Biochemist: The target is hydrogenase maturation factor HypA from Chrysiogenaceae: MHEFSLIQNLLQQCEYHAEQAGSHKVLAIHVSIGMMAGVEPELFKRAYDTFRQQTVCSDAELEIHWQPLELFCLQCASLTSLHEPRYSCQQCGSTSVRVEKGEDILLMRLEME

The starting nanobody, numbered sequentially, is: QVQLVEYGGGSVQAGGYLRLSCVASGSISDIDFMGWYRQAPGKERELVASIDPDGIEVYADSVKGRFTISRDNAKNTVYLQMNSLKPEDTAVYYCAASDEDPEEPKYWGQGTQVTVSS

A model of the two together, with the target as the first chain:
Amino acid sequence: MHEFSLIQNLLQQCEYHAEQAGSHKVLAIHVSIGMMAGVEPELFKRAYDTFRQQTVCSDAELEIHWQPLELFCLQCASLTSLHEPRYSCQQCGSTSVRVEKGEDILLMRLEME
Amino acid sequence: QVQLVEYGGGSVQAGGYLRLSCVASGSISDIDFMGWYRQAPGKERELVASIDPDGIEVYADSVKGRFTISRDNAKNTVYLQMNSLKPEDTAVYYCAASDEDPEEPKYWGQGTQVTVSS
């Protein structure tokens, strides 16, 4: 399952950072999930609840921050934020755009005991 | 060989704010994470906040919502914005950095005193 692999990777990152901090307990995990990342929200949450057991994150609250699509226009240099998969500049209509945000899953912040 | 220098410590009243900065120099390509630790009299040194190369921030629960770590890679500088300061935040604050190994920080600054009065 795609979400299972993402959660295992997330928990591995949490373990790494807990070790660096000298902590054995994570209290909160802040994750940015791009709206175009291909992730089912409910499945992601269920996978987290399943795999967090017996890890440093067993008691950690998962806070998901949804990230809209953000496009940089290569024609007019404007930045566009969209809640739909439209890959065009909303200022000038160009399809010469670079995706800045909205397609990735990123660990943002951890809070630890 | 990495050198860390802290700036910005001092004395403030409770509810006040301070901003610490830590400038890294030398063999800085070896640095993995940078962060802030603190040690109050009679207590063990504890993590306050750290930030890794990908920008992932780690905070002690005791400072969440009040302190913010940030990094300026162009200046090899890490900052700690400390808001809503409390007397229990009184400590010597140390900048620390580690290499690629996830063990304890390898490099330490000399420390800067932060004192918060009631």

Structural biologist: All structures and binding outcomes here are computed predictions, not measurements.

Biochemist: E103 in the nanobody's CDR3 grazes target Q20. Should E103→Y gain, keep or lose binding?

Structural biologist: It's likely to lose binding. The tyrosine rests against target E19 and adds a backbone hydrogen bond to Q20, so the contacts don't explain the loss.

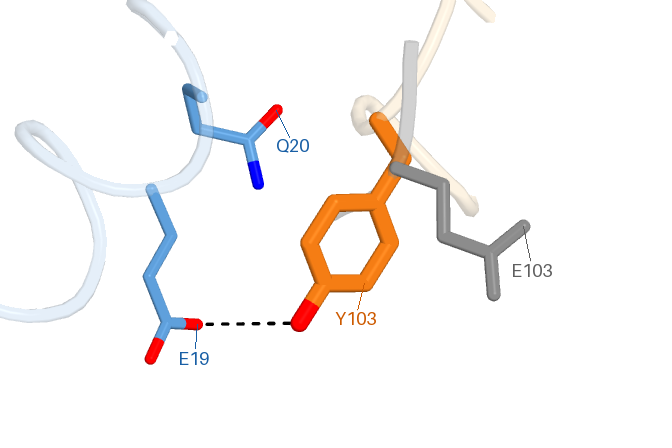
E103→Y beside target E19 and Q20, with the old side chain gray, the new orange and target residues blue. Only one of the repeated predictions is pictured each time, with dashes for its possible hydrogen bonds; only those that persist from model to model count as bonds in the text.

Biochemist: CDR2's V58 lies against target H17, L110 and M112, and CDR3's P102 against target Y16 and Q20. What's the verdict on V58→D/P102→R?

Structural biologist: Very unfavourable, with no reliable complex predicted. Burying a charge among greasy side chains is probably costly, though the arginine may contribute.

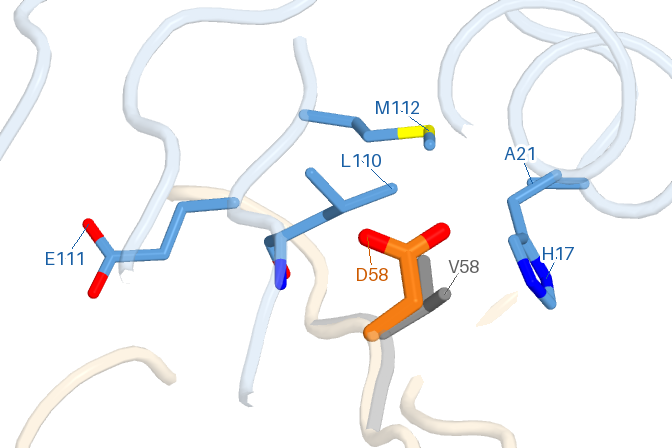
V58→D overlaid on the parent's pose, near target H17, L110 and M112.

Biochemist: E100 in CDR3 brushes target Y16. Is E100→P/P102→A stronger or weaker than the parent?

Structural biologist: Neither, it's predicted about on par. P100 makes no lasting contact, while A102 trades proline's packing for a backbone hydrogen bond to target Q20. The loop seems tolerant here.

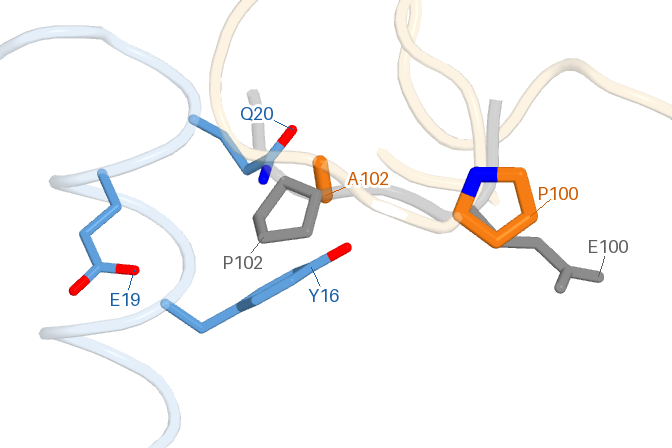
E100→P/P102→A with target Y16, E19 and Q20.

Biochemist: CDR2's G55 just reaches target M108. What's your best estimate for G55→K?

Structural biologist: It weakens binding greatly, by this estimate, leaving no dependable pose. The CDR2 turn may need backbone angles that glycine adopts most easily.

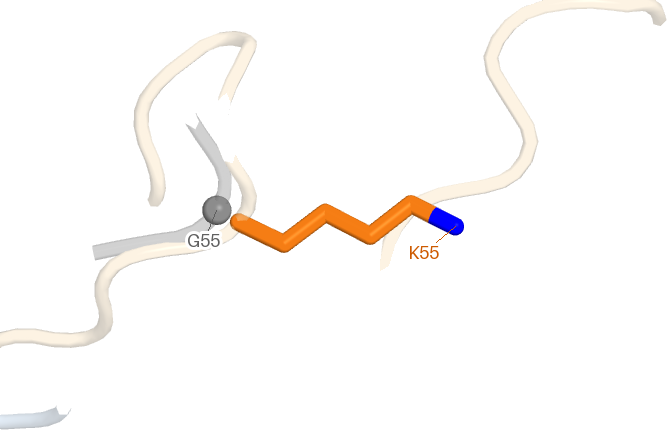
G55→K overlaid on the parent's pose, with no target residue close enough to draw.

Biochemist: S98 in CDR3 skims target Q20. Does S98→K hurt binding?

Structural biologist: No, it's predicted to help. Lysine hydrogen-bonds to both the side chain and backbone of Q20, probably thanks to its longer reach. Although binder P102 loses contact with target Y16, this becomes the parent.

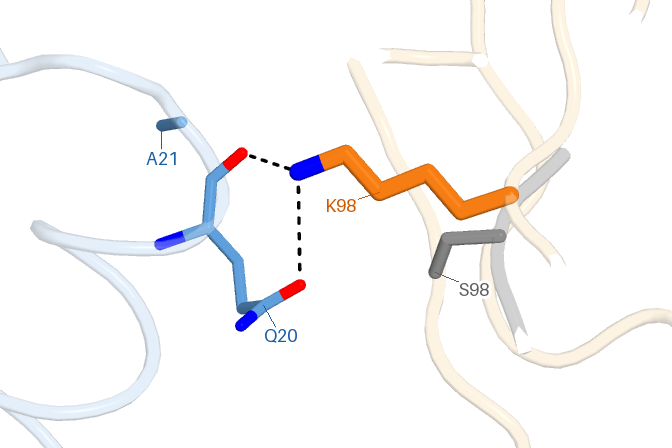
S98→K with target Q20 and A21.

Biochemist: CDR2's E57 pairs backbone to backbone with target M108 and L110. What should we expect from G55→S/E57→D?

Structural biologist: Likely a large loss of binding, as no convincing pose emerges. Glycine is replaced again, and aspartate is a poor strand former, so either could disturb the pairing.

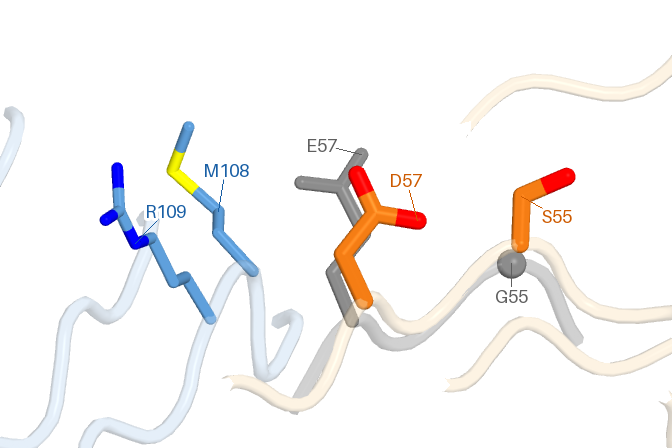
G55→S/E57→D with target M108 and R109.

Biochemist: CDR1's D32 now only grazes target Y16, and CDR2's I56 sits against target H17 and L107. What's the verdict on D32→N/I56→V?

Structural biologist: Favourable: predicted binding improves, making this the parent. N32 has no steady partner, V56 keeps both contacts, and binder E57 now leans on target R109. The smaller valine may let the strands settle together, but neither mutation is tested alone.

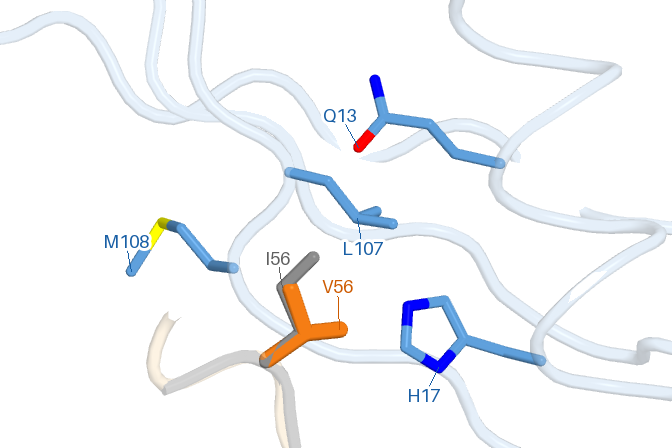
I56→V with target Q13, H17, L107 and M108.

Biochemist: I28 in CDR1 has no stable target contact. Is I28→T stronger or weaker?

Structural biologist: About level in the prediction, so the parent stays. Threonine makes no stable contact either, presumably because this position lies outside the interface.

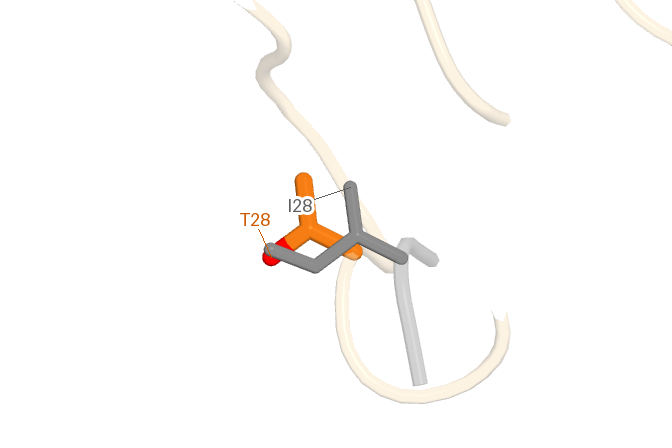
I28→T, with no target residue near enough to show.

Biochemist: Back to V56, against target H17 and L107. Would you estimate that V56→F strengthens, weakens or preserves binding?

Structural biologist: It weakens predicted binding sharply, with no trustworthy pose. The space between the target's helix and strand accepts valine or isoleucine but is probably too tight for a ring.

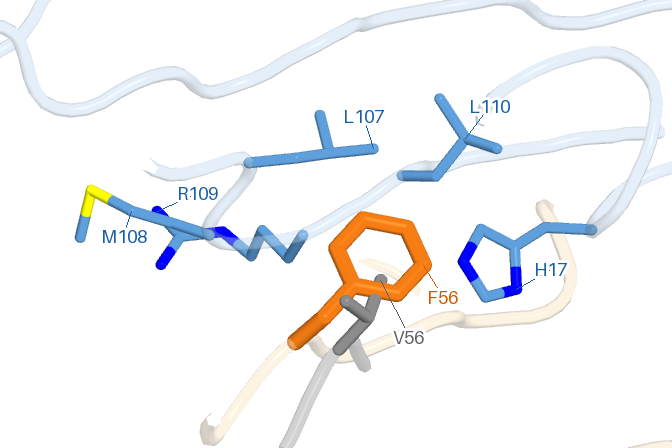
V56→F with target H17, L107 and L110.

Biochemist: V58 now touches target H17 and M112. Its CDR2 neighbour Y59 lies on target R109 and pairs with the backbone of L110 and M112. Does V58→M/Y59→F hurt?

Structural biologist: Yes, badly, in the prediction. Yet M58 keeps those contacts and adds target A21, while F59 keeps the tyrosine's, so the contacts offer no explanation. Losing valine's strand-favouring branched shape or tyrosine's hydroxyl might matter.

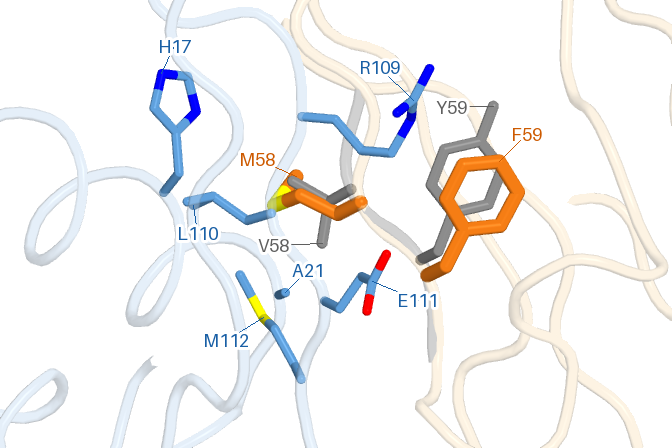
V58→M/Y59→F with target H17, A21, R109 and M112.

Biochemist: CDR2's D52 rests against target H17, as V56 does. Should D52→L/V56→W gain, keep or lose binding?

Structural biologist: It's likely to lose a great deal, and no credible complex forms. Tryptophan probably crowds position 56 as phenylalanine seems to, which leaves leucine's effect unknown.

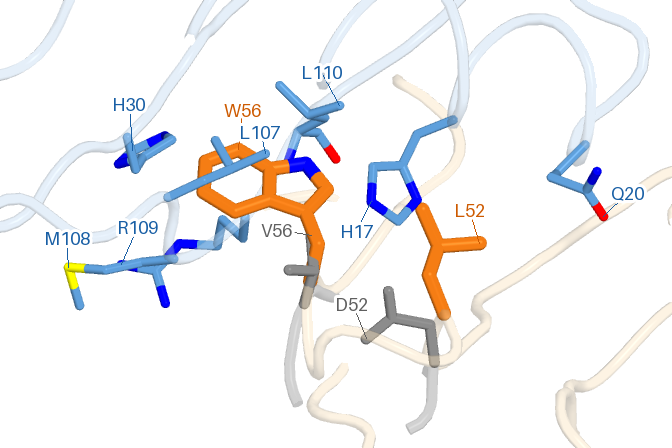
D52→L/V56→W overlaid on the parent's pose, near target H17, Q20 and L107.

Biochemist: E57 and Y59 both pair with the target's strand and flank its R109. What's the verdict on E57→W/Y59→R?

Structural biologist: Strongly unfavourable, without a reliable predicted pose. Removing an acid and adding a positive charge beside R109 could be repulsive, and tryptophan's bulk may also interfere.

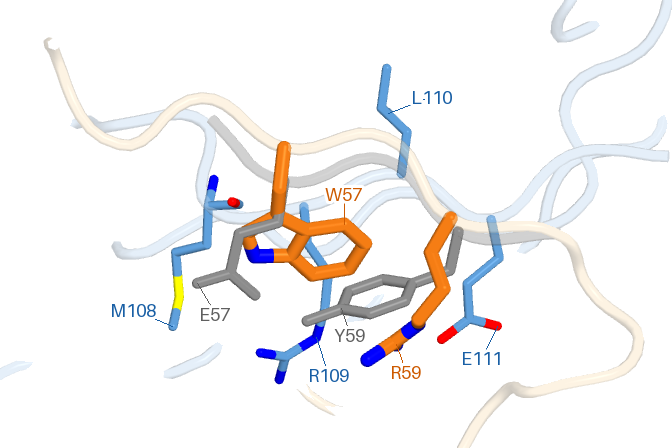
E57→W/Y59→R overlaid on the parent's pose, along target M108 to E111.

Biochemist: D52 and V58 both touch target H17, and V58 also meets M112. Is D52→N/V58→S stronger or weaker?

Structural biologist: Much weaker, as modelled, with no settled pose. Serine would give up valine's hydrophobic packing, though I can't separate that from the asparagine's effect.

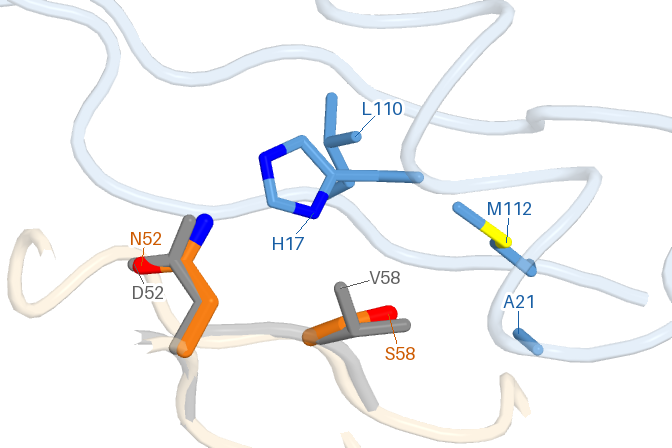
D52→N/V58→S overlaid on the parent's pose, near target H17, L110 and M112.

Biochemist: D52 still lies against target H17, while E100 now has no steady contact. What's your estimate for D52→S/E100→T?

Structural biologist: It strengthens binding, by this estimate, and becomes the parent. S52 only brushes H17. T100 makes a backbone hydrogen bond to target Q20, while binder K98 loses its bond to Q20's backbone. Shedding two acids near target E19 might help, but the credit can't be divided.

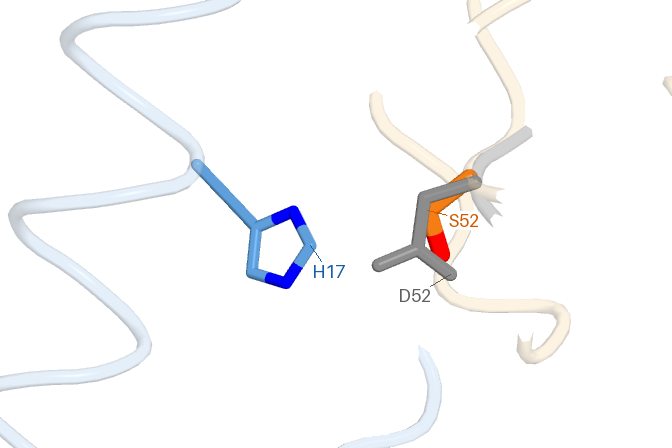
D52→S with target H17.

Biochemist: V58 now sits against target L110 and M112, and CDR3's D101 grazes target Q20. Does V58→Y/D101→N hurt?

Structural biologist: Yes, predicted binding falls steeply and the pose becomes uncertain. Tyrosine is probably too large for valine's niche, although the asparagine could share the blame.

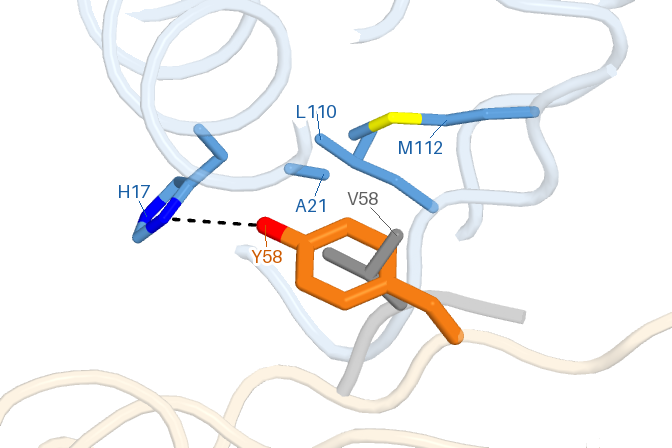
V58→Y with target H17, A21, L110 and M112.

Biochemist: CDR1's F33 covers target Y16, H17 and Q20, and Y59 still lies on target R109. What should we expect from F33→W/Y59→F?

Structural biologist: Likely a loss of binding. W33 merely skims Q20, while F59 keeps its contacts. Binder E57 gains a salt bridge to R109, and K98 regains Q20's backbone as T100 loses its bond. Poorer packing on the helix may be responsible, but both designs containing F59 fare worse, so it's suspect too.

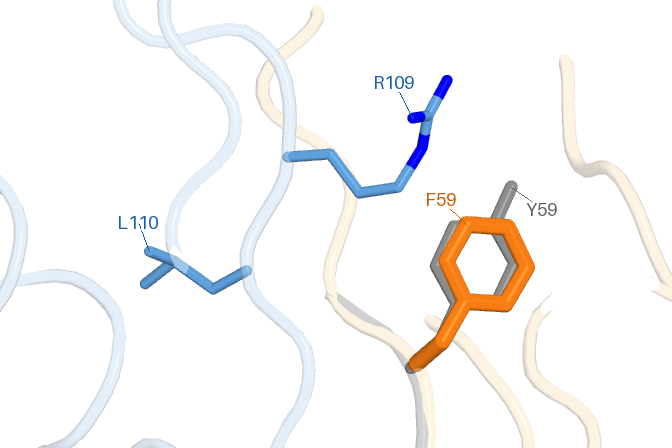
Y59→F with target R109 and L110.

Biochemist: N32 has no steady contact, unlike F33 on the target's helix. What's the verdict on N32→D/F33→I?

Structural biologist: Neutral: predicted binding is about unchanged, and the parent stays. D32 hydrogen-bonds to target Y16, while I33 keeps only Q20. Binder K98 again bonds to Q20's backbone as T100 lets go. The new bonds may offset the lost packing.

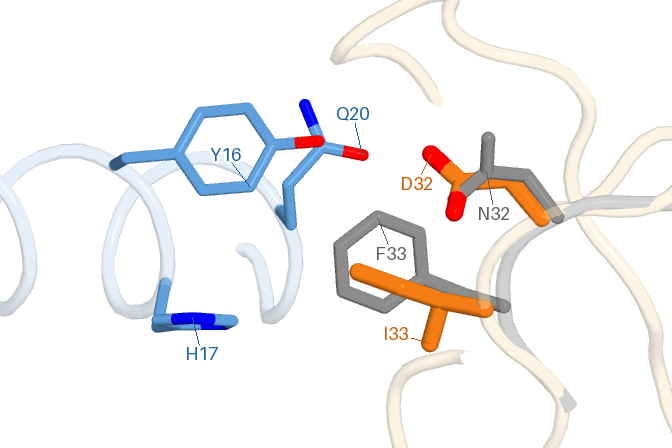
N32→D/F33→I with target Y16, H17 and Q20.

Biochemist: D99 in CDR3 lightly touches target Q20. Is N32→D/D99→V stronger or weaker?

Structural biologist: Weaker, by prediction. D32 bonds to target Y16 again, and binder K64 gains a salt bridge to target E111. However, V99 has no lasting contact, K98 and T100 lose their bonds to Q20, and E57 leaves target R109. Aspartate 99 may help shape CDR3, though its role isn't isolated.

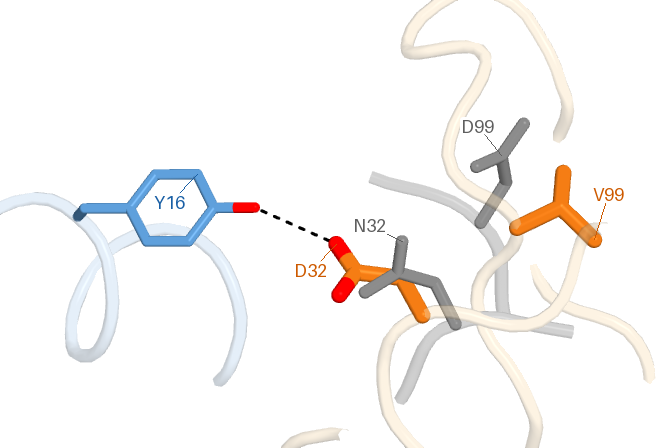
N32→D/D99→V with target Y16.

Biochemist: Which design is best overall, and what does this target want?

Structural biologist: The best carries D32→N/D52→S/I56→V/S98→K/E100→T. It has a confidently modelled interface and is predicted to bind far better than the start: QVQLVEYGGGSVQAGGYLRLSCVASGSISDINFMGWYRQAPGKERELVASISPDGVEVYADSVKGRFTISRDNAKNTVYLQMNSLKPEDTAVYYCAAKDTDPEEPKYWGQGTQVTVSS

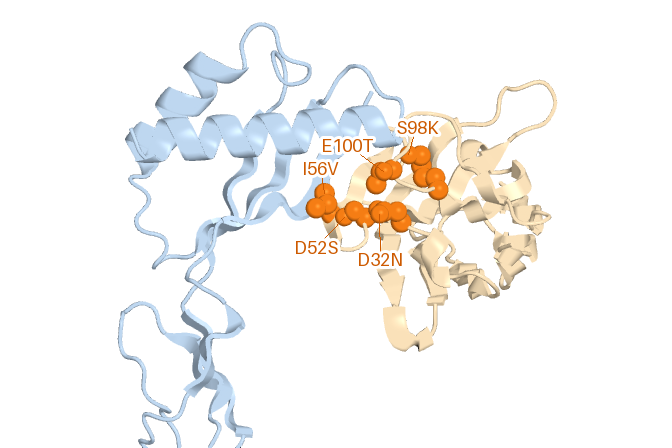
The final complex, with the target pale blue, the binder pale orange and side chains that differ from the start as orange spheres.

Structural biologist: The predictions favor a binder that pairs with the target's strand and covers the adjacent helix. Binder E57, Y59 and D61 make the backbone bonds to target M108, L110 and M112, with E57 and Y59 also resting on R109. From the framework, L47, D61 and K64 lie against target A21, L27 and E111 respectively.

Binder positions 56 and 58 appear to need compact, branched hydrophobic side chains, with valine at both in the best design. Phenylalanine at 33 covers the helix, although isoleucine is tolerated alongside D32. Lysine at 98, reaching target Q20, is the one gain traced to a single mutation. S52 and T100 are favored as a pair.

The predictions argue against aromatic rings at 56 and against replacing G55. Every design altering E57, V58 or Y59 also fares worse, though always with a second mutation present. Extra contacts alone are no guarantee of better predicted binding.